Fitting an antibody to a loop on an Mrr domain

How does an antibody hold a surface where greasy side chains and exposed backbone sit among charges? It has to cover the nonpolar parts without stranding polar groups that would otherwise bond to water. That is the problem posed by this site on the restriction endonuclease type IV Mrr domain-containing protein of Methanohalobium evestigatum. Every structure and outcome here is a computer prediction, with no laboratory measurement behind it.

The target sequence: MNITHQNFESMLWKELLQEVENYYKNRGYHVQRIPGIDTGADLLATLEGVEKVSIKICSREFASVSTVHEVSSAKIYYRCDRAEIINTEPFSKEVELLADVIDVKLINRNELGNIVEKY

The starting antibody Fv: VH: QVQLVQSGAEVKKPGASVKVSCKASGYTFTDYYMHWVRQAPGQGLEWMGTIGLLKGRTNYAQKFQGRVSMTRDTSTSTVYMELSSLRYEDTAVYYCARDRGGYDDSISSYSFDALDYWGQGTLVTVSS VL: QSVLTQPASVSGSPGQSITISCTGTSSDGRYVYVDSWYQQHPGKAPKLMIYEVNQRASGVSSRFSGSKSGNTASLTISGLQAEDEADYYCFSLVDKYVYVFGGGTKLTVL

Backbone model:
């Protein structure tokens, strides 16, 4: 049995990045790619007059406590209103607790379908 | 104008280390990634790793993990690649190359993942 | 494991059009998309020709074009000239900050 199509956690990082970019663009945001290796976030999404969001994209890996701190630091550096991590893997309880404390929104596999399906 | 100038050719013995430099000019150094790519004689291009130049964070190809170290000096706009425990198969030309980055009007977005400027290459020969 | 597969060689006559393919595969079934193409003459550093699938780099002749279909990207050179004889490489971001080159294609102009 070939199980390659059943491995949804294998979604390419760049493919996920593009889908998230499209999600925000379809809602009227201006979306920027930024140098994520240095900044801690991969996208900035700006809805003029409303909000600016720093976004970290993870695929095929578990986000860590470090990931939460880094996207929060990017939020501050880029003067965003909020920060998000979008991940194809489940979040650990440790990551969930930290993100709740420092107000980082976590979007997991279940919510990923809603992003992809909602324009 | 953008220019990447690499250090000169090196001859090393197996087991030694080599450190290649790449001095950048003509642009804001810390706004970009730098990649290192090598090419063994008669062979294709092989990506070795990437370094972000503001904070110095790196990501290496799995093949080189544990043997490669990429660093930068922002005061001299210079990137370094050090390869340790050299073997005969590490004989190659080593290139630094800038990830283009930046806003691209033709696609109305920022564009990455393309190497728009390359150093001249540094030949490293590993021989006994 | 992500691999970009190119034909080892292609050839054409002056004035013809040729196409070099690059097919991305991954052992875990993910799509692999080609981002850019490079030309390399013997003894020289590679030169960026095409980025973002189909955008020509600055100073690149309009004879070069890029396209894709599924996980296969194509570099097309129309009006083939002797100076187009070179090695050509595709390049892809295959995971977060992980990249790979194709094996390269030698273009011979006959």
């Amino acid at each position: 049995m070939n199980i390659t199509h059943q491995n949804f956690e294998s979604m390419l990082w760049k493919e996920l990045l593009q889908e998230v970019e499209n999600y925000y663009k379809n809602r009227g945001y201006h979306v920027q790619r930024i140098p994520g290796i240095d900044t801690g976030a991969d996208l900035l999404a700006t809805l003029e007059g409303v909000e600016k969001v720093s976004i970290k994209i993870c695929s095929r890996e578990f986000a860590s406590v470090s990931t939460v701190h880094e996207v929060s630091s990017a939020k501050i550096y880029y003067r965003c209103d909020r920060a998000e991590i979008i991940n194809t893997e489940p979040f650990s309880k440790e990551v969930e607790l930290l993100a709740d404390v420092i107000d980082v929104k976590l979007i997991n596999r279940n919510e990923l379908g809603n992003i992809v399906e909602k324009y | 104008q953008v220019q990447l100038v690499q250090s000169g050719a090196e001859v090393k013995k197996p087991g030694a280390s080599v450190k290649v430099s790449c001095k950048a000019s003509g642009y804001t150094f810390t706004d970009y990634y730098m990649h290192w790519v090598r090419q063994a004689p008669g062979q294709g291009l092989e990506w070795m790793g990437t370094i972000g130049l503001l904070k110095g964070r790196t990501n290496y190809a799995q093949k080189f993990q544990g043997r490669v170290s990429m660093t930068r000096d922002t005061s001299t706009s210079t990137v370094y690649m050090e390869l340790s425990s050299l073997r005969y198969e590490d004989t190659a030309v080593y290139y630094c190359a800038r990830d283009r980055g930046g806003y691209d009007d033709s696609i109305s977005s920022y564009s990455f993942d393309a190497l728009d400027y390359w150093g001249q290459g540094t030949l490293v020969t590993v021989s006994s | 494991q992500s691999v970009l597969t190119q034909p080892a060689s292609v050839s054409g006559s002056p004035g013809q059009s040729i196409t070099i393919s690059c097919t991305g595969t991954s052992s875990d079934g993910r799509y692999v998309y080609v981002d850019s193409w490079y030309q390399q003459h013997p003894g020289k550093a590679p030169k960026l020709m095409i980025y973002e699938v189909n955008q020509r780099a600055s100073g690149v002749s309009s004879r070069f074009s890029g396209s894709k279909s599924g996980n296969t990207a194509s570099l097309t050179i129309s009006g083939l000239q002797a100076e187009d004889e070179a090695d050509y490489y595709c390049f892809s971001l295959v995971d977060k900050y992980v990249y790979v080159f194709g094996g390269g294609t030698k273009l011979t102009v006959l």

H: and L: mark the antibody's heavy and light chains, each numbered sequentially, and residues without a prefix belong to the target. The site centres on the loop from Ile34 to Thr39, with a strand carrying Gln32 and a helix carrying Trp13 and Lys14 nearby. Each design edits the incumbent, the best design so far, and is compared with it.

Changing L:Leu93 to His, in CDR-L3, is predicted to impair binding. The leucine packs against Trp13 and Lys14, whereas the histidine design yields no reliable pose. A polar ring may be a poor substitute for a hydrocarbon there.

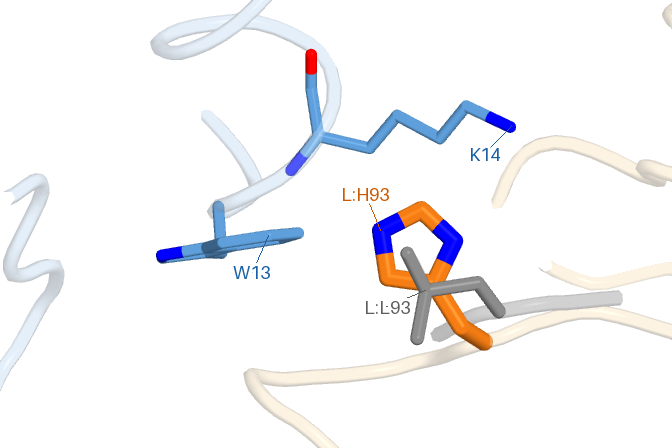
L:Leu93 to His beside Trp13 and Lys14, with the old side chain gray, the new one orange and target residues blue. In every panel, a dashed line is a polar contact in that particular model; the description keeps to bonds found in a majority of the models.

H:Asn59 to Ser, in CDR-H2, scores level with the incumbent. Either side chain only grazes Ile37, so little seems to be at stake. The asparagine stays.

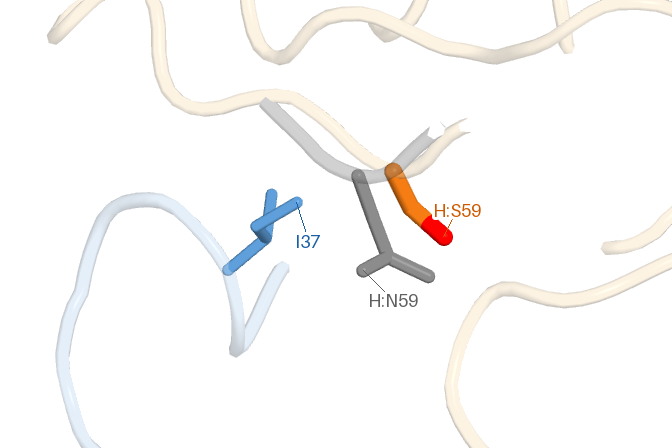
H:Asn59 to Ser near Ile37.

With L:Tyr97 to Gln, in CDR-L3, the antibody is less likely to bind, by the model. Tyrosine lies against Gly36 and Ile37 and hydrogen bonds to their backbone and to Asp42. Glutamine offers polar groups but no flat ring, which may matter, although its pose is too uncertain to tell.

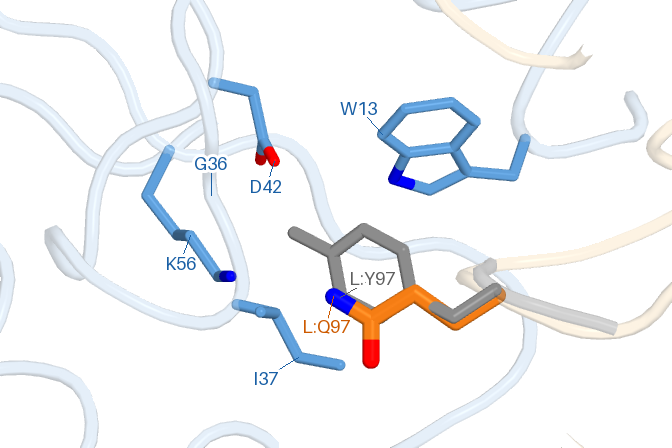
L:Tyr97 to Gln with Trp13, Gly36, Ile37, Asp42 and Lys56.

H:Tyr110 to Ser, in CDR-H3, scores far above the incumbent and replaces it. The tyrosine packs on Gln32 and hydrogen bonds to it, while serine merely brushes Arg33. But H:Tyr103 now settles against Gln32, Ile34 and Tyr78. Removing one ring apparently lets another make better use of the surface.

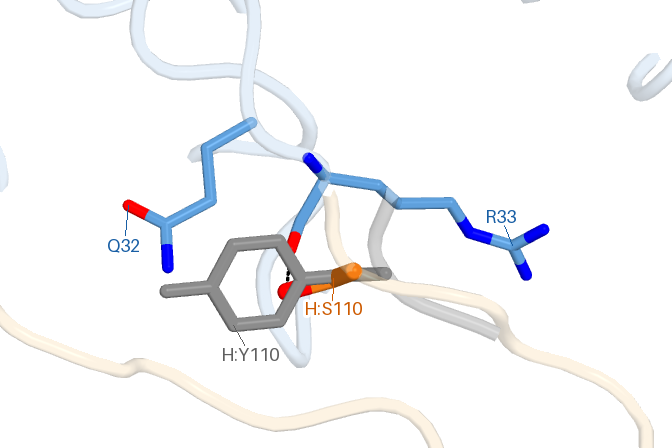
H:Tyr110 to Ser near Gln32 and Arg33.

H:Leu54 to Asn, in CDR-H2, leaves predicted binding essentially unchanged. Both residues hydrogen bond to Asp38 through their own backbone, which probably explains the indifference to the side chain. Leucine is retained.

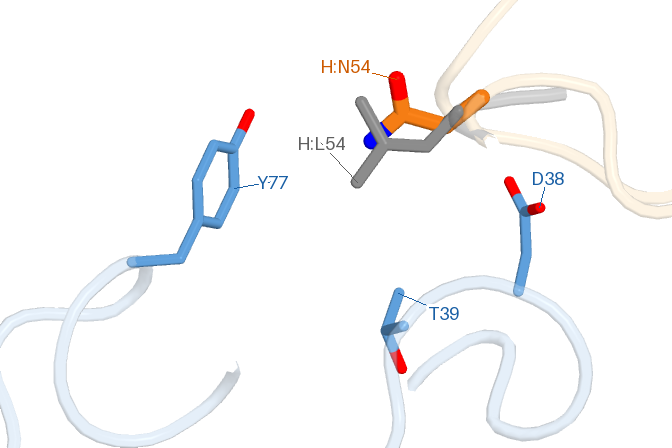
H:Leu54 to Asn with Asp38, Thr39 and Tyr77.

When H:Arg57 goes to Trp, also in CDR-H2, the modelled interaction gets much weaker. Tryptophan still packs on Ile37, but loses arginine's salt bridge with Glu70 and its backbone hydrogen bond to Asp38. L:Tyr97 also loses a bond to Lys56. The broad, rigid ring may keep the loops from meeting properly.

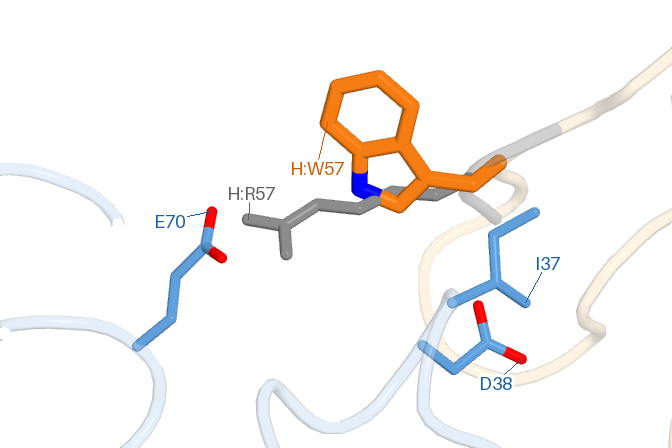
H:Arg57 to Trp with Ile37, Asp38 and Glu70.

H:Arg57 to Asn is expected to help, and this design becomes the incumbent. Asparagine keeps the Ile37 packing and the backbone bond to Asp38, and adds a hydrogen bond to the backbone of Ile37. It too gives up Glu70, so that salt bridge alone is unlikely to explain the tryptophan result. A short amide seems well matched to exposed backbone.

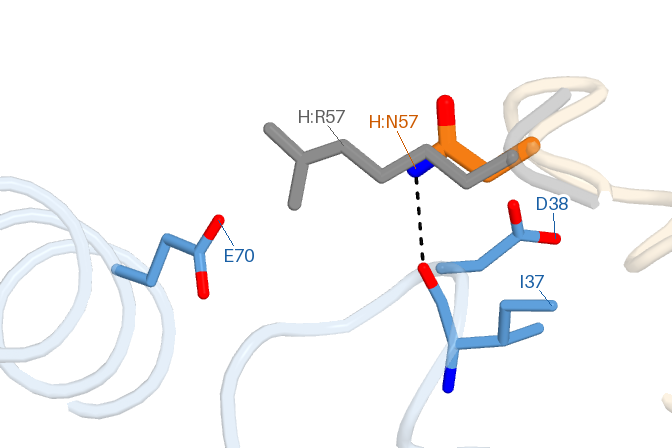
H:Arg57 to Asn with Ile37, Asp38 and Glu70.

H:Asp105 to Ser, in CDR-H3, scores below the incumbent. The aspartate only skims Gln32, and serine makes no lasting contact, so direct contacts explain little. H:Asp113 loses its salt bridge with Lys14, suggesting an effect that travels through the loop.

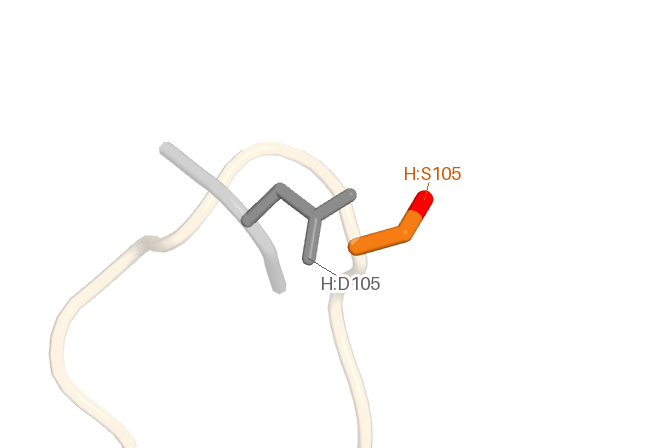
H:Asp105 to Ser, with no target residue close enough to be drawn.

Replacing H:Tyr33 with Asp, in CDR-H1, is predicted to impair binding severely. Tyrosine packs on Pro35 and Ile37 and bonds to the backbone of Gly36 and Ile37. Aspartate keeps its hold on Ile37 and touches Gly36, but loses Pro35 and the Gly36 bond. Nearby, H:Asn57 trades its bond to Ile37 for contacts with Asp38, and CDR-H3 loses contacts with Gln32. A charge is probably a costly replacement for a ring against proline.

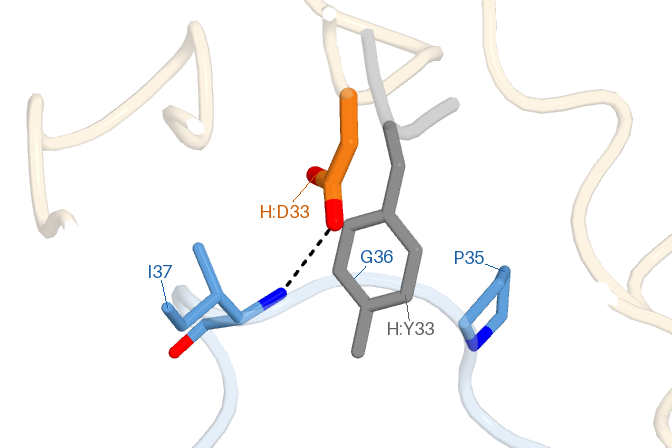
H:Tyr33 to Asp with Pro35, Gly36 and Ile37.

H:Gly102 to Ser, in CDR-H3, makes the modelled interaction stronger and is carried forward. Neither residue does more than brush the target around Arg33 and Pro35, but the surroundings shift. H:Tyr103 now packs on Pro35, H:Thr50 on Ile37 and H:Asn57 on Asp38, while H:Tyr33 gives up its Ile37 packing and its bonds to the target's backbone. Serine is less flexible than glycine and may favor this arrangement.

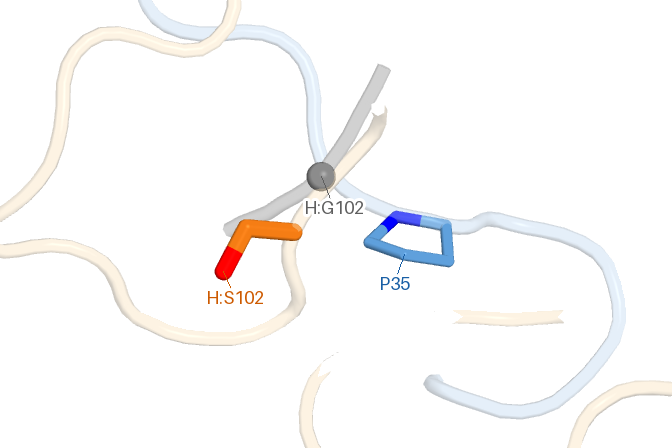
H:Gly102 to Ser near Pro35.

H:Asp104 to Pro, in the same loop, scores far below the incumbent. Aspartate's backbone hydrogen bonds to Gln32, which proline hardly reaches. Proline has no amide hydrogen and restricts the backbone, and either could be responsible. H:Tyr103 loses its bond to Asp38, and the H:Thr50 and H:Asn57 packing just gained disappears as H:Tyr33 resumes its earlier contacts.

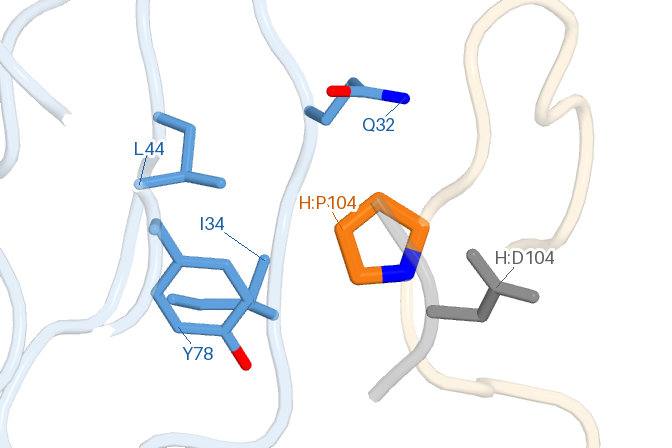
H:Asp104 to Pro with Gln32, Ile34, Leu44 and Tyr78.

H:Asp105 to Tyr is expected to hurt. In the current incumbent, this aspartate forms a salt bridge with Lys52, packs on Leu44 and Tyr78, and bonds through its backbone to Gln32. Tyrosine manages only a glancing contact with Gln32, and the neighbouring contacts slip as they do with the proline. Since both a smaller and a larger neutral residue score lower here, the short acidic side chain seems to matter.

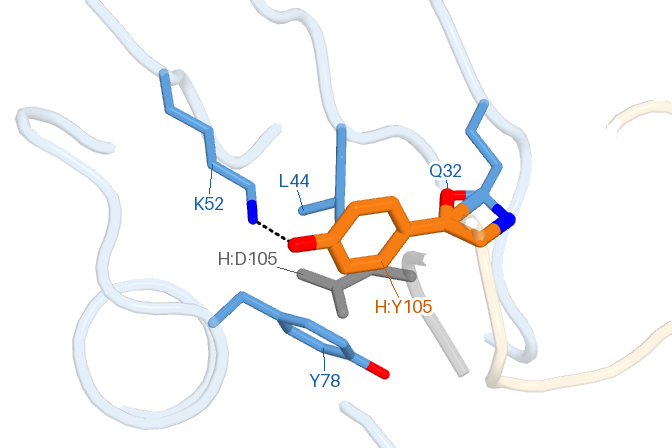
H:Asp105 to Tyr with Gln32, Leu44, Lys52 and Tyr78.

H:Tyr103 to Phe makes the antibody much less likely to bind, by the model. Tyrosine lies against Pro35, Asp38 and Thr39, with a hydrogen bond to Asp38 and a backbone bond to Tyr78. Phenylalanine loses those bonds and packs instead on Gln32, Ile34, Leu44 and Tyr78, while H:Asp105 loses Leu44. Only a hydroxyl has been removed, so that group probably anchors the ring at Asp38.

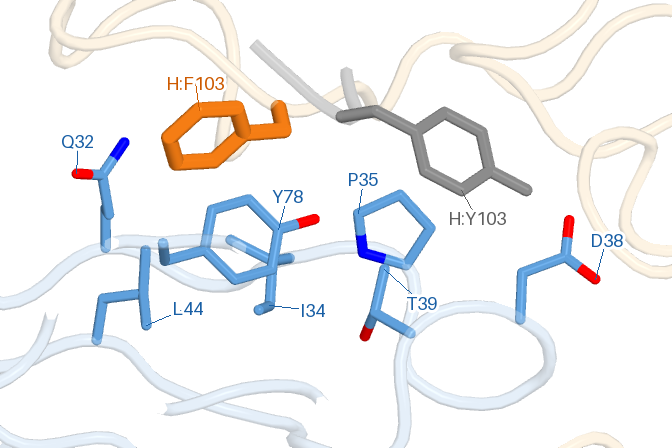
H:Tyr103 to Phe with Gln32, Ile34, Pro35, Asp38, Thr39, Leu44 and Tyr78.

With H:Asn57 to Tyr, the modelled interaction gets weaker. Packing on Ile37 and Asp38 survives, but the hydrogen bond to the Ile37 backbone does not. A new backbone bond from H:Gly56 to Asp38 apparently fails to compensate. As with tryptophan, a ring seems to suit this spot less well than an amide.

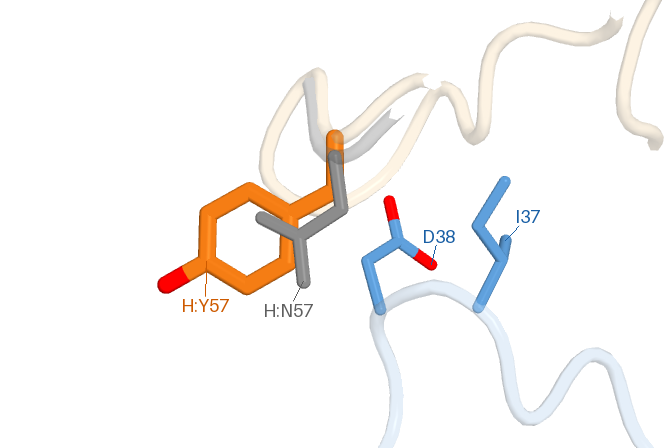
H:Asn57 to Tyr with Ile37 and Asp38.

The best design overall carries H:Tyr110 to Ser, H:Arg57 to Asn and H:Gly102 to Ser. It scores far above the start, and its interface is predicted with confidence.

Its sequence: VH: QVQLVQSGAEVKKPGASVKVSCKASGYTFTDYYMHWVRQAPGQGLEWMGTIGLLKGNTNYAQKFQGRVSMTRDTSTSTVYMELSSLRYEDTAVYYCARDRGSYDDSISSSSFDALDYWGQGTLVTVSS VL: QSVLTQPASVSGSPGQSITISCTGTSSDGRYVYVDSWYQQHPGKAPKLMIYEVNQRASGVSSRFSGSKSGNTASLTISGLQAEDEADYYCFSLVDKYVYVFGGGTKLTVL

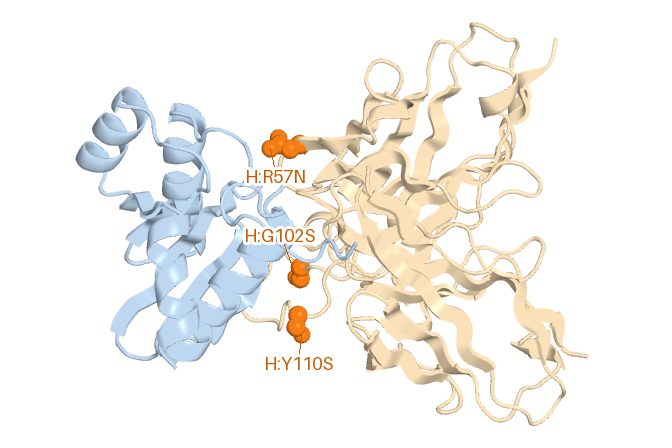
The final complex, with the target pale blue, the antibody pale orange and the side chains that differ from the start as orange spheres.

For this target, the predictions favor surrounding the Ile34 to Thr39 loop with side chains that both pack and hydrogen bond. That means tyrosine at H:103 and L:97 and a short amide at H:57, along with the ring of H:Tyr33 against Pro35. They also favor aspartate at H:105 facing Lys52, an H:104 backbone free to bond with Gln32, and leucine at L:93 against Lys14. Serines at H:102 and H:110 seem to work by letting their neighbours settle, while H:54 and H:59 tolerate the swaps tried.

The predictions argue against aromatic bulk at H:57, H:105 and H:110, an acid at H:33, proline at H:104, polar replacements in the CDR-L3 packing, and removing the hydroxyl of H:Tyr103.